Mutating an antibody Fv against a DUF7572 domain-containing protein

The target is a DUF7572 domain-containing protein from unclassified Caudoviricetes.

Target sequence: MTIDIAPQARTKIATLVKRDLDGFRGEAHLYHVTDGVHEGYVVVSGVVAFDTGPETYIFPADEHGNVVSWGELAGSFKGDIDHERALRDAGFTISLGELRAA

Starting Fv, with VH and VL each numbered sequentially: VH: EVQLVESGAEVKKPGASVKVSCKASGYTFTRYLIHWVRQAPGQRLEWMGWIYPADGTAKYSQKFQDRVTITRDTSASTAYMELSSLRSEDTAIYYCAREPEPGGGFSFLVVRFVMDYWGQGTLVTVSS VL: QSALTQPASVSGSPGQSITISCTGTSSDVEDLGDVSWFQQHPGKAPKLMLYDDSKRPSGVSSRFSGSKSGNTASLTISGLQAEDEADYYCSSEERKTYLVFGGGTKLTVL

Modelled complex:
């Protein structure tokens, strides 16, 4: 699914759904994403890779935080763990939703 | 050869704590998750938690999360499991076990609950 | 899955095949997660025989095979040998969050 399909620029919004998902080696958070027409979910994972150090990745996910494809999305980067930066680099404005602490 | 060597048997009284060590050799310690699993005499295996040694992130079974702490010392290639507020039903053999490196790509990000190499086990006996 | 049921024992003769079942016992009909099988000889640590339902780690004989359908997994051992006599445990992960083990099956080779 592509979020960027209109001739007019759309505001891409990422809303935090859940922090610190189970089942990931590092810190992984679930976001709802939309461009006003399409919607879906992504997992943003921060991890210390053993040989390359800290990295941050965005993956498409279902509403429960299961990664549906391991093709990393734009905004992923190496050198730091910064979940919000990854989303901003992907063009999202970050919105606080209802946060359920683990 | 991959080896996980655990500390020796322990005898404890109820209410005490125990800390079991698991020294890894034959592989890059920081690269692989370590799980802790226990087995009471004649009983099934019971998963307690895991640690990712590269950054120290640990997760615990809901049953144990109030009493277990899993840590590591990367300079010693050693993982530790500490169980507090011991009861007689905590008498068990405590194992550390390695999760094998997943295949290529990003599959390494996900915990798989696969345990290829196991320590020899540490008997912890809790009696008054 | 809150529990996994295995037969308490199975037996077979050298050269024969046997199958050990592992069934979810929760009150719903949800499928098992990824299943592993472990062999445990008396006084020894468990040894991984199968993972991801049917995959063999390096060094495990092709006599060991696995399958899964719905909430039941099976371990099949063909060409039974005396050394196969051991306890066998299945495990199933739930949503990558936790792991549950079966009660174990004692395999006797007659």
């Amino acid at each position: 699914m592509t979020i960027d399909i209109a001739p007019q620029a759309r505001t891409k919004i990422a809303t935090l759904v859940k922090r610190d998902l189970d089942g990931f080696r590092g810190e992984a958070h679930l976001y709802h994403v939309t461009d006003g027409v399409h919607e879906g979910y992504v997992v943003v994972s921060g991890v210390v890779a053993f040989d390359t150090g800290p990295e941050t990745y965005i993956f498409p996910a279902d509403e429960h935080g299961n990664v549906v494809s391991w093709g990393e999305l734009a905004g992923s980067f190496k050198g730091d763990i910064d979940h919000e930066r990854a989303l901003r680099d992907a063009g999202f404005t970050i919105s606080l939703g209802e946060l359920r602490a683990a | 050869e991959v080896q996980l060597v655990e500390s020796g048997a322990e005898v404890k009284k109820p209410g005490a704590s125990v800390k079991v060590s698991c020294k890894a050799s034959g592989y890059t310690f920081t690269r692989y998750l370590i799980h802790w699993v226990r087995q009471a005499p004649g009983q099934r295996l019971e998963w307690m938690g895991w640690i990712y040694p590269a950054d120290g992130t640990a997760k615990y079974s809901q049953k144990f999360q109030d009493r277990v702490t899993i840590t590591r010392d990367t300079s010693a290639s050693t993982a530790y499991m500490e169980l507090s507020s011991l009861r007689s039903e905590d008498t068990a053999i405590y194992y550390c076990a390695r999760e094998p490196e997943p295949g290529g790509g990003f599959s390494f990000l996900v915990v798989r609950f696969v345990m290829d190499y196991w320590g020899q086990g540490t008997l912890v006996t809790v009696s008054s | 899955q809150s529990a996994l049921t295995q037969p308490a024992s199975v037996s077979g003769s050298p050269g024969q095949s046997i199958t050990i079942s592992c069934t979810g016992t929760s009150s719903d009909v949800e499928d098992l997660g990824d299943v592993s099988w472990f062999q445990q000889h008396p006084g020894k640590a468990p040894k991984l025989m199968l993972y991801d339902d049917s995959k063999r780690p390096s060094g495990v004989s092709s006599r060991f095979s696995g399958s899964k359908s719905g909430n039941t997994a099976s371990l099949t051992i063909s060409g039974l040998q005396a050394e196969d006599e051991a306890d066998y445990y299945c495990s199933s992960e739930e949503r990558k969050t936790y792991l549950v083990f079966g009660g174990g099956t004692k395999l006797t080779v007659l």

Every structure and binding outcome described here is a computational prediction, not a measurement.

Variant 1. In the starting design, the first parent, VH Arg31 and Phe108 both hydrogen-bond through the backbone to target Arg25, and Arg31 also lies against target Phe50. What are VH Arg31Gln and Phe108Asp likely to do to binding? Result: Likely diminish it. No reliable bound structure emerges, so neither mutation can be singled out.

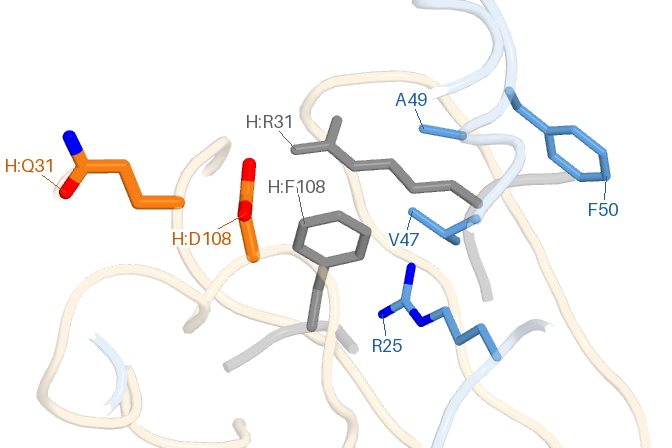
VH Arg31Gln and Phe108Asp near target Arg25, Val47, Ala49 and Phe50, with old side chains gray, new ones orange and target residues blue. These views use one predicted model apiece and draw its polar contacts as dashes; some don't hold up in repeat predictions, and the text doesn't count them.

Variant 2. VH Tyr52 rests on target Arg25 and hydrogen-bonds to the backbone of target Val48. Would VH Tyr52Phe, paired with Phe108Tyr, hurt how this binder sticks? Result: No, likely no real effect, and the parent stays. Phe52 touches target Arg25 and Val47, while Tyr108 keeps the backbone bond. The hydroxyl at VH 52 seems dispensable in this pairing.

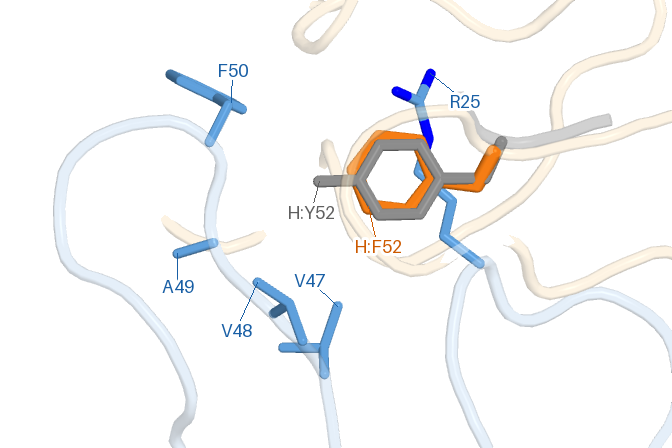
VH Tyr52Phe near target Arg25, Val47, Val48 and Phe50.

Variant 3. Does VH Tyr52Val, which removes the ring lying on target Arg25, make the binder less effective? Result: Yes, it is predicted to be less effective, and its placement becomes uncertain. Valine is probably too short to cover the arginine as a ring does.

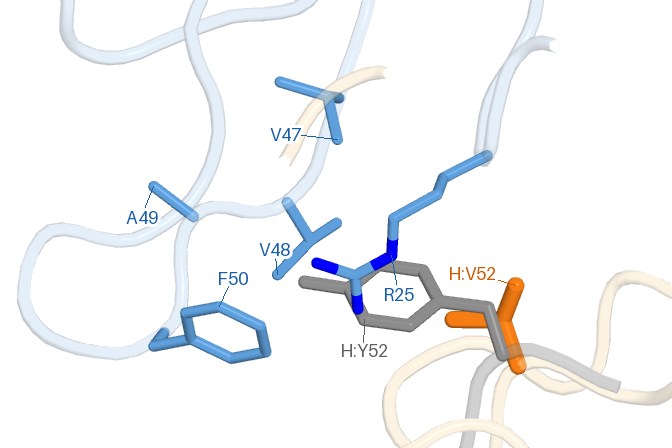
VH Tyr52Val near target Arg25, Val47, Val48 and Phe50.

Variant 4. VH Phe106, in CDR-H3, sits against target Tyr57, Phe59, Trp70 and Glu72. What is Phe106Tyr likely to do to binding? Result: Likely enhance it greatly, and this becomes the parent. The ring keeps its aromatic neighbours and adds a hydrogen bond to Glu72, plausibly satisfying an acid at the edge of a hydrophobic patch.

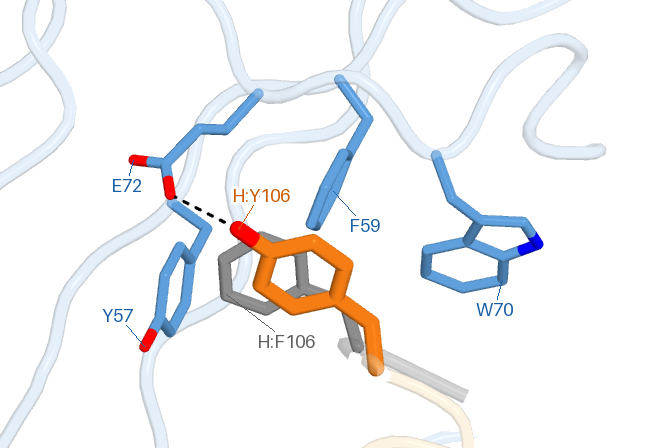
VH Phe106Tyr with target Tyr57, Phe59, Trp70 and Glu72.

Variant 5. VH Leu33 touches target Arg25. VH Leu109 pairs backbones with that arginine and nestles among target Val47, Tyr57, Phe59 and Trp70. Would VH Leu33Phe and Leu109Trp hurt binding? Result: Yes, they are predicted to hurt badly. The complex cannot be modelled with confidence; either larger ring might crowd the interface.

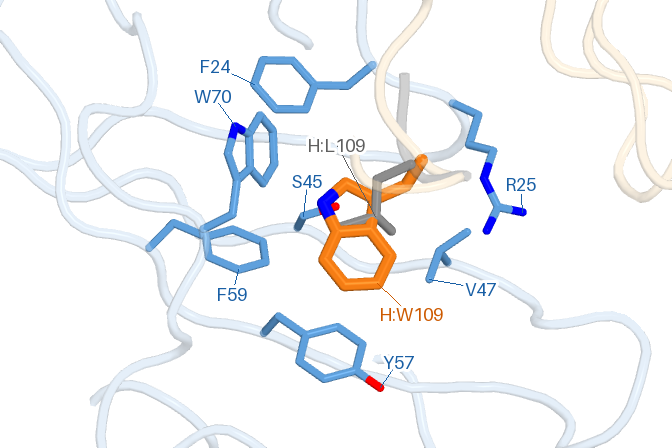
VH Leu109Trp among target Arg25, Val47, Tyr57, Phe59 and Trp70.

Variant 6. VH Ala54 only grazes target Val48 and Phe50, while VH Tyr106 links the aromatic patch to target Glu72. Do VH Ala54Pro and Tyr106Pro make the binder less effective? Result: Yes, less effective in the prediction. Pro54 sits more snugly, but Pro106 gives up target Tyr57 and Glu72, a plausible cost. Elsewhere, VH Thr28 leaves target Phe50 and VH Arg31 loses its backbone bond.

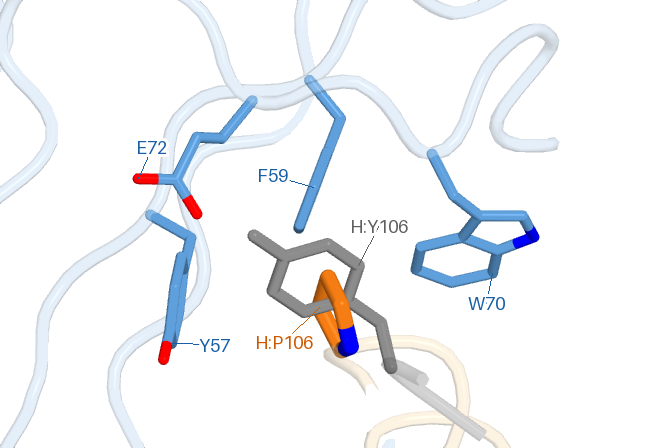
VH Tyr106Pro with target Tyr57, Phe59, Trp70 and Glu72.

Variant 7. VH Leu109 fills the hydrophobic site around target Val47 and Phe59. What is Leu109Lys likely to do to binding? Result: Likely diminish it sharply, with no dependable bound arrangement. Burying a charge among these nonpolar groups is probably costly.

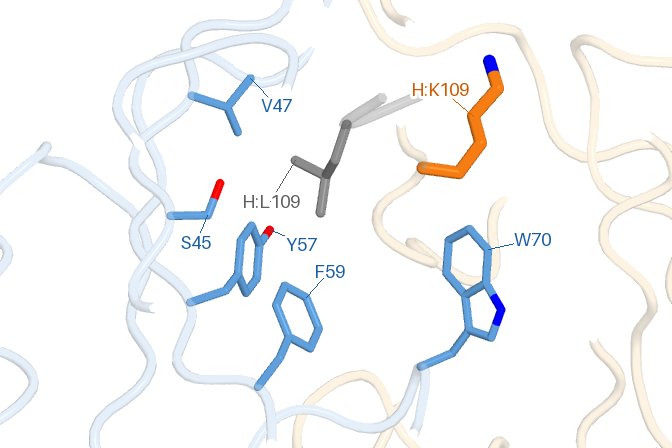
VH Leu109Lys near target Val47, Tyr57, Phe59 and Trp70.

Variant 8. Would VH Leu109Tyr, putting a ring into that same site, hurt binding? Result: Yes, it is predicted to hurt a great deal. Tyrosine keeps the backbone pairing and hydrogen-bonds to target Glu55, but loses target Trp70, and VH Lys59 loses its salt bridge to target Asp20. The site seems to prefer a compact aliphatic shape.

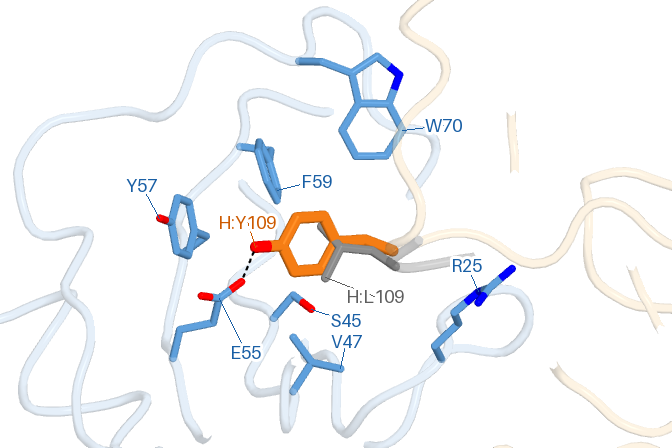
VH Leu109Tyr near target Val47, Glu55, Tyr57, Phe59 and Trp70.

Variant 9. Besides its backbone bond to target Arg25, VH Phe108 now touches target Val47. Does Phe108Trp make the binder less effective? Result: No, it is predicted to be more effective and becomes the parent. The indole keeps those interactions and spreads onto target Arg25 and Ala49. That broader coverage apparently outweighs VH Trp50 losing contact with Arg25.

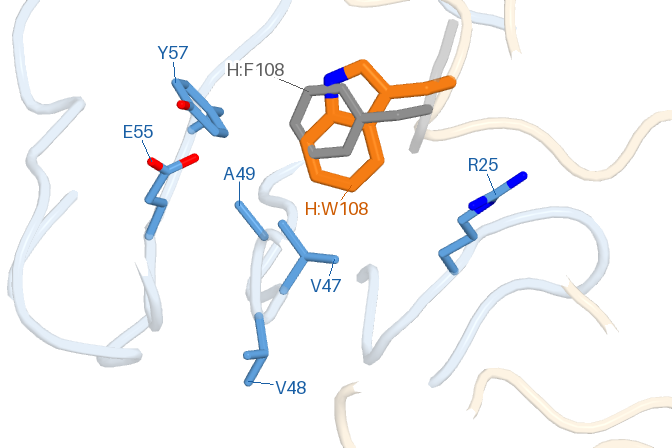
VH Phe108Trp with target Arg25, Val47 and Ala49.

Variant 10. VH Leu33 leans on target Arg25, and VH Trp50 just brushes target Phe24. What are VH Leu33Ala and Trp50Tyr likely to do to binding? Result: Likely diminish it. Tyr50 hydrogen-bonds to the backbone of target Gly23, but Ala33 hardly reaches Arg25, and VH Arg31 loses its bond there. A looser fit around the arginine may be responsible, though the mutations cannot be separated.

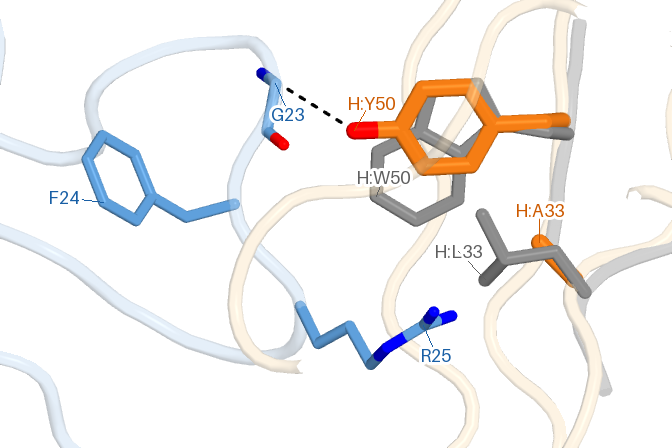
VH Trp50Tyr and Leu33Ala with target Gly23, Phe24 and Arg25.

Variant 11. VH Thr28 and Arg31, in CDR-H1, both contact target Phe50. Would VH Thr28Ser and Arg31Leu hurt binding? Result: Yes, they are predicted to hurt severely. Ser28 nearly loses Phe50, while Leu31 retains both that contact and the backbone bond to target Arg25. So small a change in contacts does not explain the size of the drop.

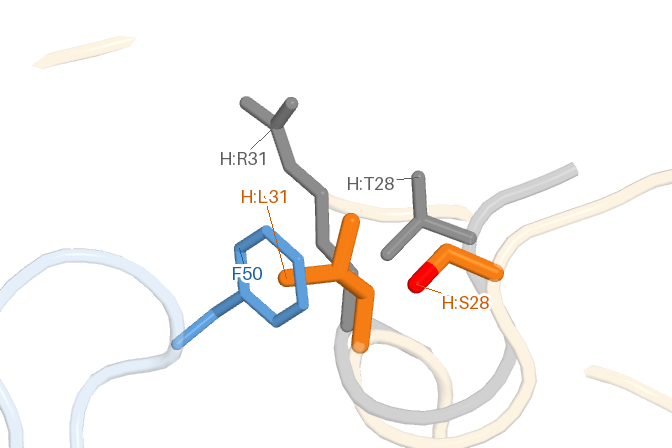
VH Arg31Leu and Thr28Ser beside target Phe50.

Variant 12. Neither VH Pro100 nor Ser107 touches the target consistently. Do VH Pro100Gln and Ser107Arg make the binder less effective? Result: No, more effective by prediction, and both pass into the new parent. Arg107 lies against target Trp70, perhaps as a cation–π pair. Gln100 still has no lasting contact but could affect the loop's shape, so credit cannot be assigned.

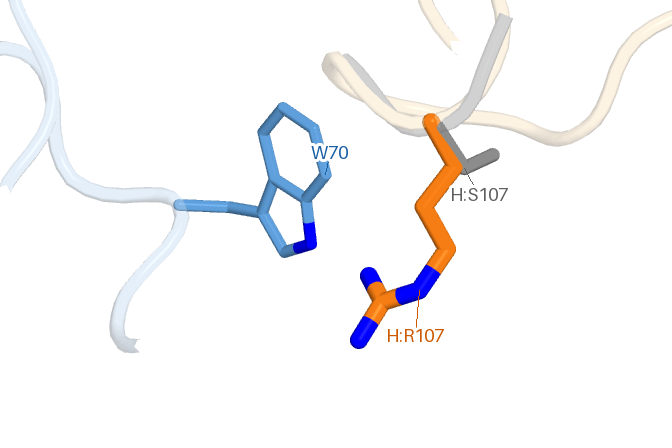
VH Ser107Arg beside target Trp70.

Variant 13. VH Tyr106 contacts target Tyr57, Phe59 and Trp70 and hydrogen-bonds to target Glu72. What is Tyr106Arg likely to do to binding? Result: Likely nothing, so the parent stays. Arginine keeps the aromatic contacts, hydrogen-bonds to Tyr57 and forms a salt bridge with Glu72. Repulsion from nearby target Lys78 may offset the gains.

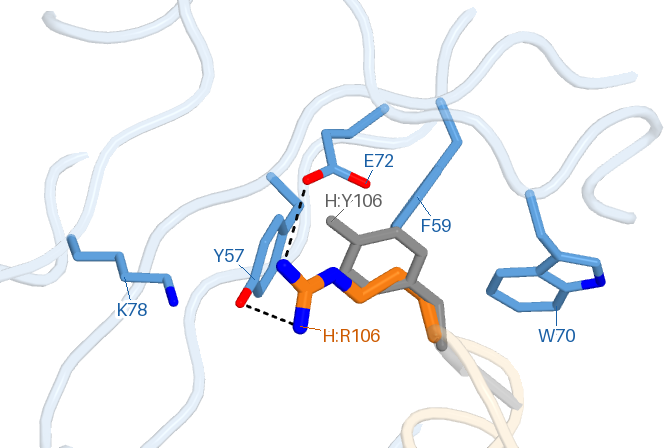
VH Tyr106Arg with target Tyr57, Phe59, Trp70, Glu72 and Lys78.

Variant 14. In this parent, VH Leu109 touches target Val47, Phe59 and Trp70. Would VH Leu109Ile, together with Tyr106Arg, hurt binding? Result: No, it should help, actually, and the next parent carries both. Arg106 behaves as before. Ile109 keeps the backbone pairing and trades Trp70 for target Phe24 and Tyr57, while VH Val111 leaves Phe24. Since Tyr106Arg alone is neutral, isoleucine's differently branched shape probably supplies the gain, at least alongside Arg106.

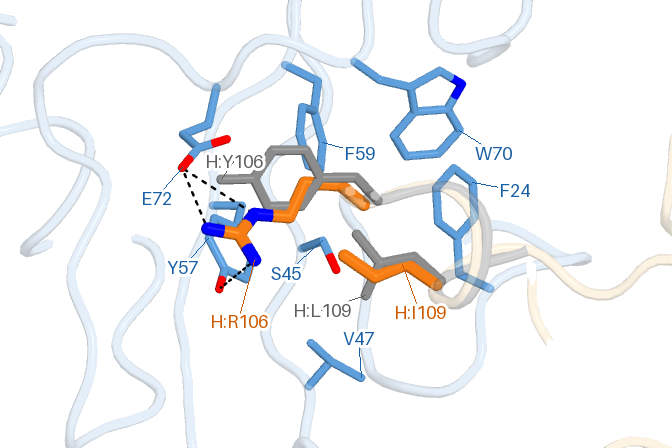
VH Leu109Ile and Tyr106Arg with target Phe24, Val47, Tyr57, Phe59, Trp70 and Glu72.

Variant 15. VH Arg31 still meets target Phe50 and bonds through the backbone to target Arg25. Does Arg31Tyr make the binder less effective? Result: Yes, it is predicted to be much less effective. With no trustworthy complex the cause is unclear, though arginine's charge or flexible reach may matter.

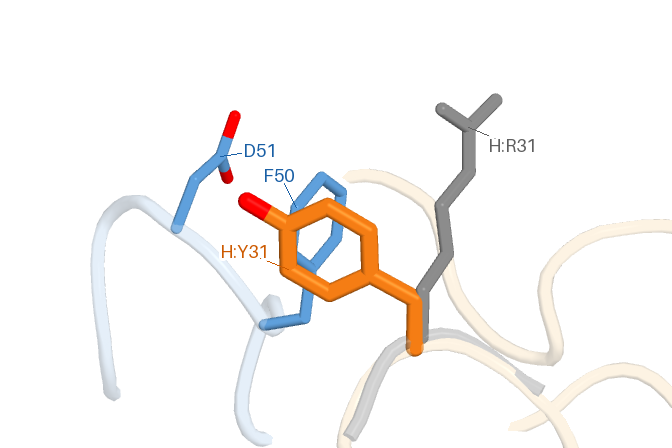
VH Arg31Tyr, laid onto the parent's pose, near target Phe50 and Asp51.

Variant 16. VH Tyr52 covers target Arg25 and bonds to the backbone of target Val48, which VH Asp55 also touches. What are VH Tyr52Asn and Asp55Met likely to do to binding? Result: Likely diminish it. Asn52 bonds to the Arg25 backbone instead, and Met55 extends across target Gly26, Glu27, Val47 and Val48. Losing the ring may outweigh these additions, as variant 3 would suggest.

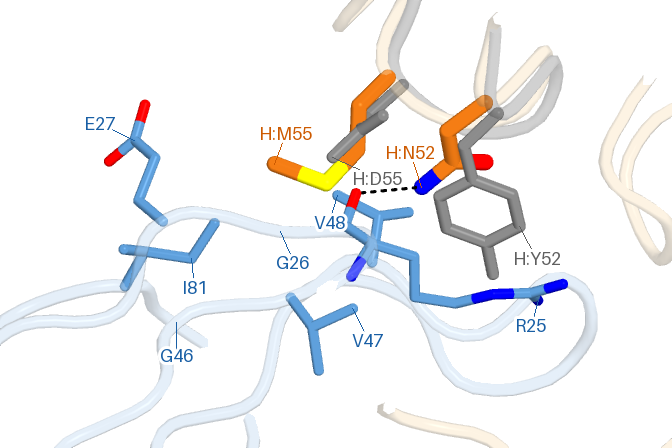
VH Asp55Met and Tyr52Asn near target Arg25, Gly26, Glu27, Val47 and Val48.

Variant 17. VH Leu33 remains against target Arg25. Would Leu33Phe on its own hurt binding? Result: Yes, it is predicted to hurt greatly. The ring still touches Arg25, which gains a salt bridge to VH Glu99, so the contacts alone do not explain the loss. That bridge also appears in variants 6, 8 and 10, all unfavorable, and may signal a displaced arginine.

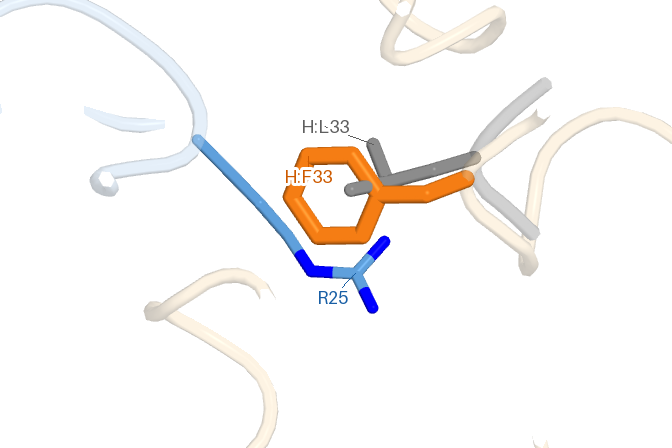
VH Leu33Phe beside target Arg25.

Variant 18. VH Arg31 and Tyr52 both engage target Arg25, and reach target Phe50 and Val48 respectively. Do VH Arg31Asn and Tyr52His make the binder less effective? Result: Yes, far less effective in the prediction. Both replacements keep the same partners and hydrogen bonds, leaving the drop unexplained, though every variant that replaces Arg31 fares worse.

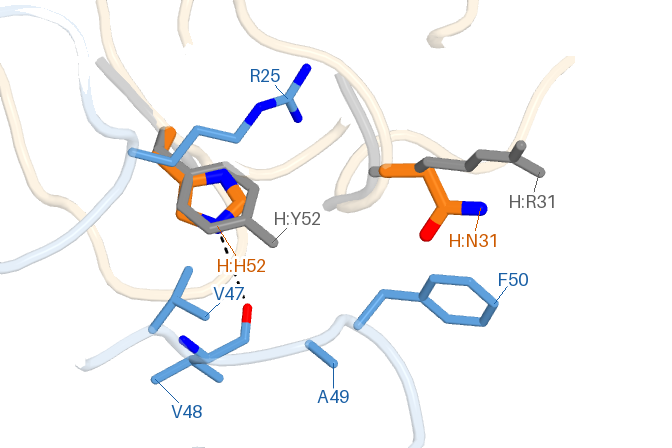
VH Tyr52His and Arg31Asn near target Arg25, Val48 and Phe50.

The best design is variant 14, which carries VH Pro100Gln, Phe106Arg, Ser107Arg, Phe108Trp and Leu109Ile. It has a confidently modelled interface and is predicted to bind far better than the start.

Final sequence: VH: EVQLVESGAEVKKPGASVKVSCKASGYTFTRYLIHWVRQAPGQRLEWMGWIYPADGTAKYSQKFQDRVTITRDTSASTAYMELSSLRSEDTAIYYCAREQEPGGGRRWIVVRFVMDYWGQGTLVTVSS VL: QSALTQPASVSGSPGQSITISCTGTSSDVEDLGDVSWFQQHPGKAPKLMLYDDSKRPSGVSSRFSGSKSGNTASLTISGLQAEDEADYYCSSEERKTYLVFGGGTKLTVL

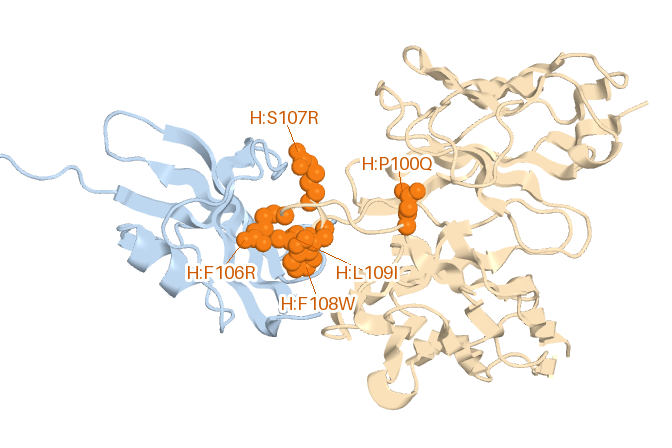
The final complex, with the target pale blue, the binder pale orange and side chains that differ from the start as orange spheres.

What does this target want from a binder? The predictions favor a CDR-H3 that covers the hydrophobic surface of target Val47, Tyr57, Phe59 and Trp70. VH 106 does best with tyrosine or arginine, which lie on the rings and also bond to target Glu72. VH 108 favors a broad tryptophan, and VH 109 a branched aliphatic residue, with isoleucine best. Arginine at VH 107, tested only with Gln100, adds contact with Trp70.

Around target Arg25, the predictions favor keeping VH Arg31, Leu33 and a tyrosine or phenylalanine at VH 52. The best design also retains backbone bonds from VH 31, 108 and 109 to Arg25 and from VH Val111 and VL Lys96 to target Gly23, plus the salt bridge between VH Lys59 and target Asp20. The predictions argue against charge or rings at VH 109, a ring at VH 33, a small side chain at VH 52 and replacing VH Arg31, and an added hydrogen bond or salt bridge does not reliably make up for such changes.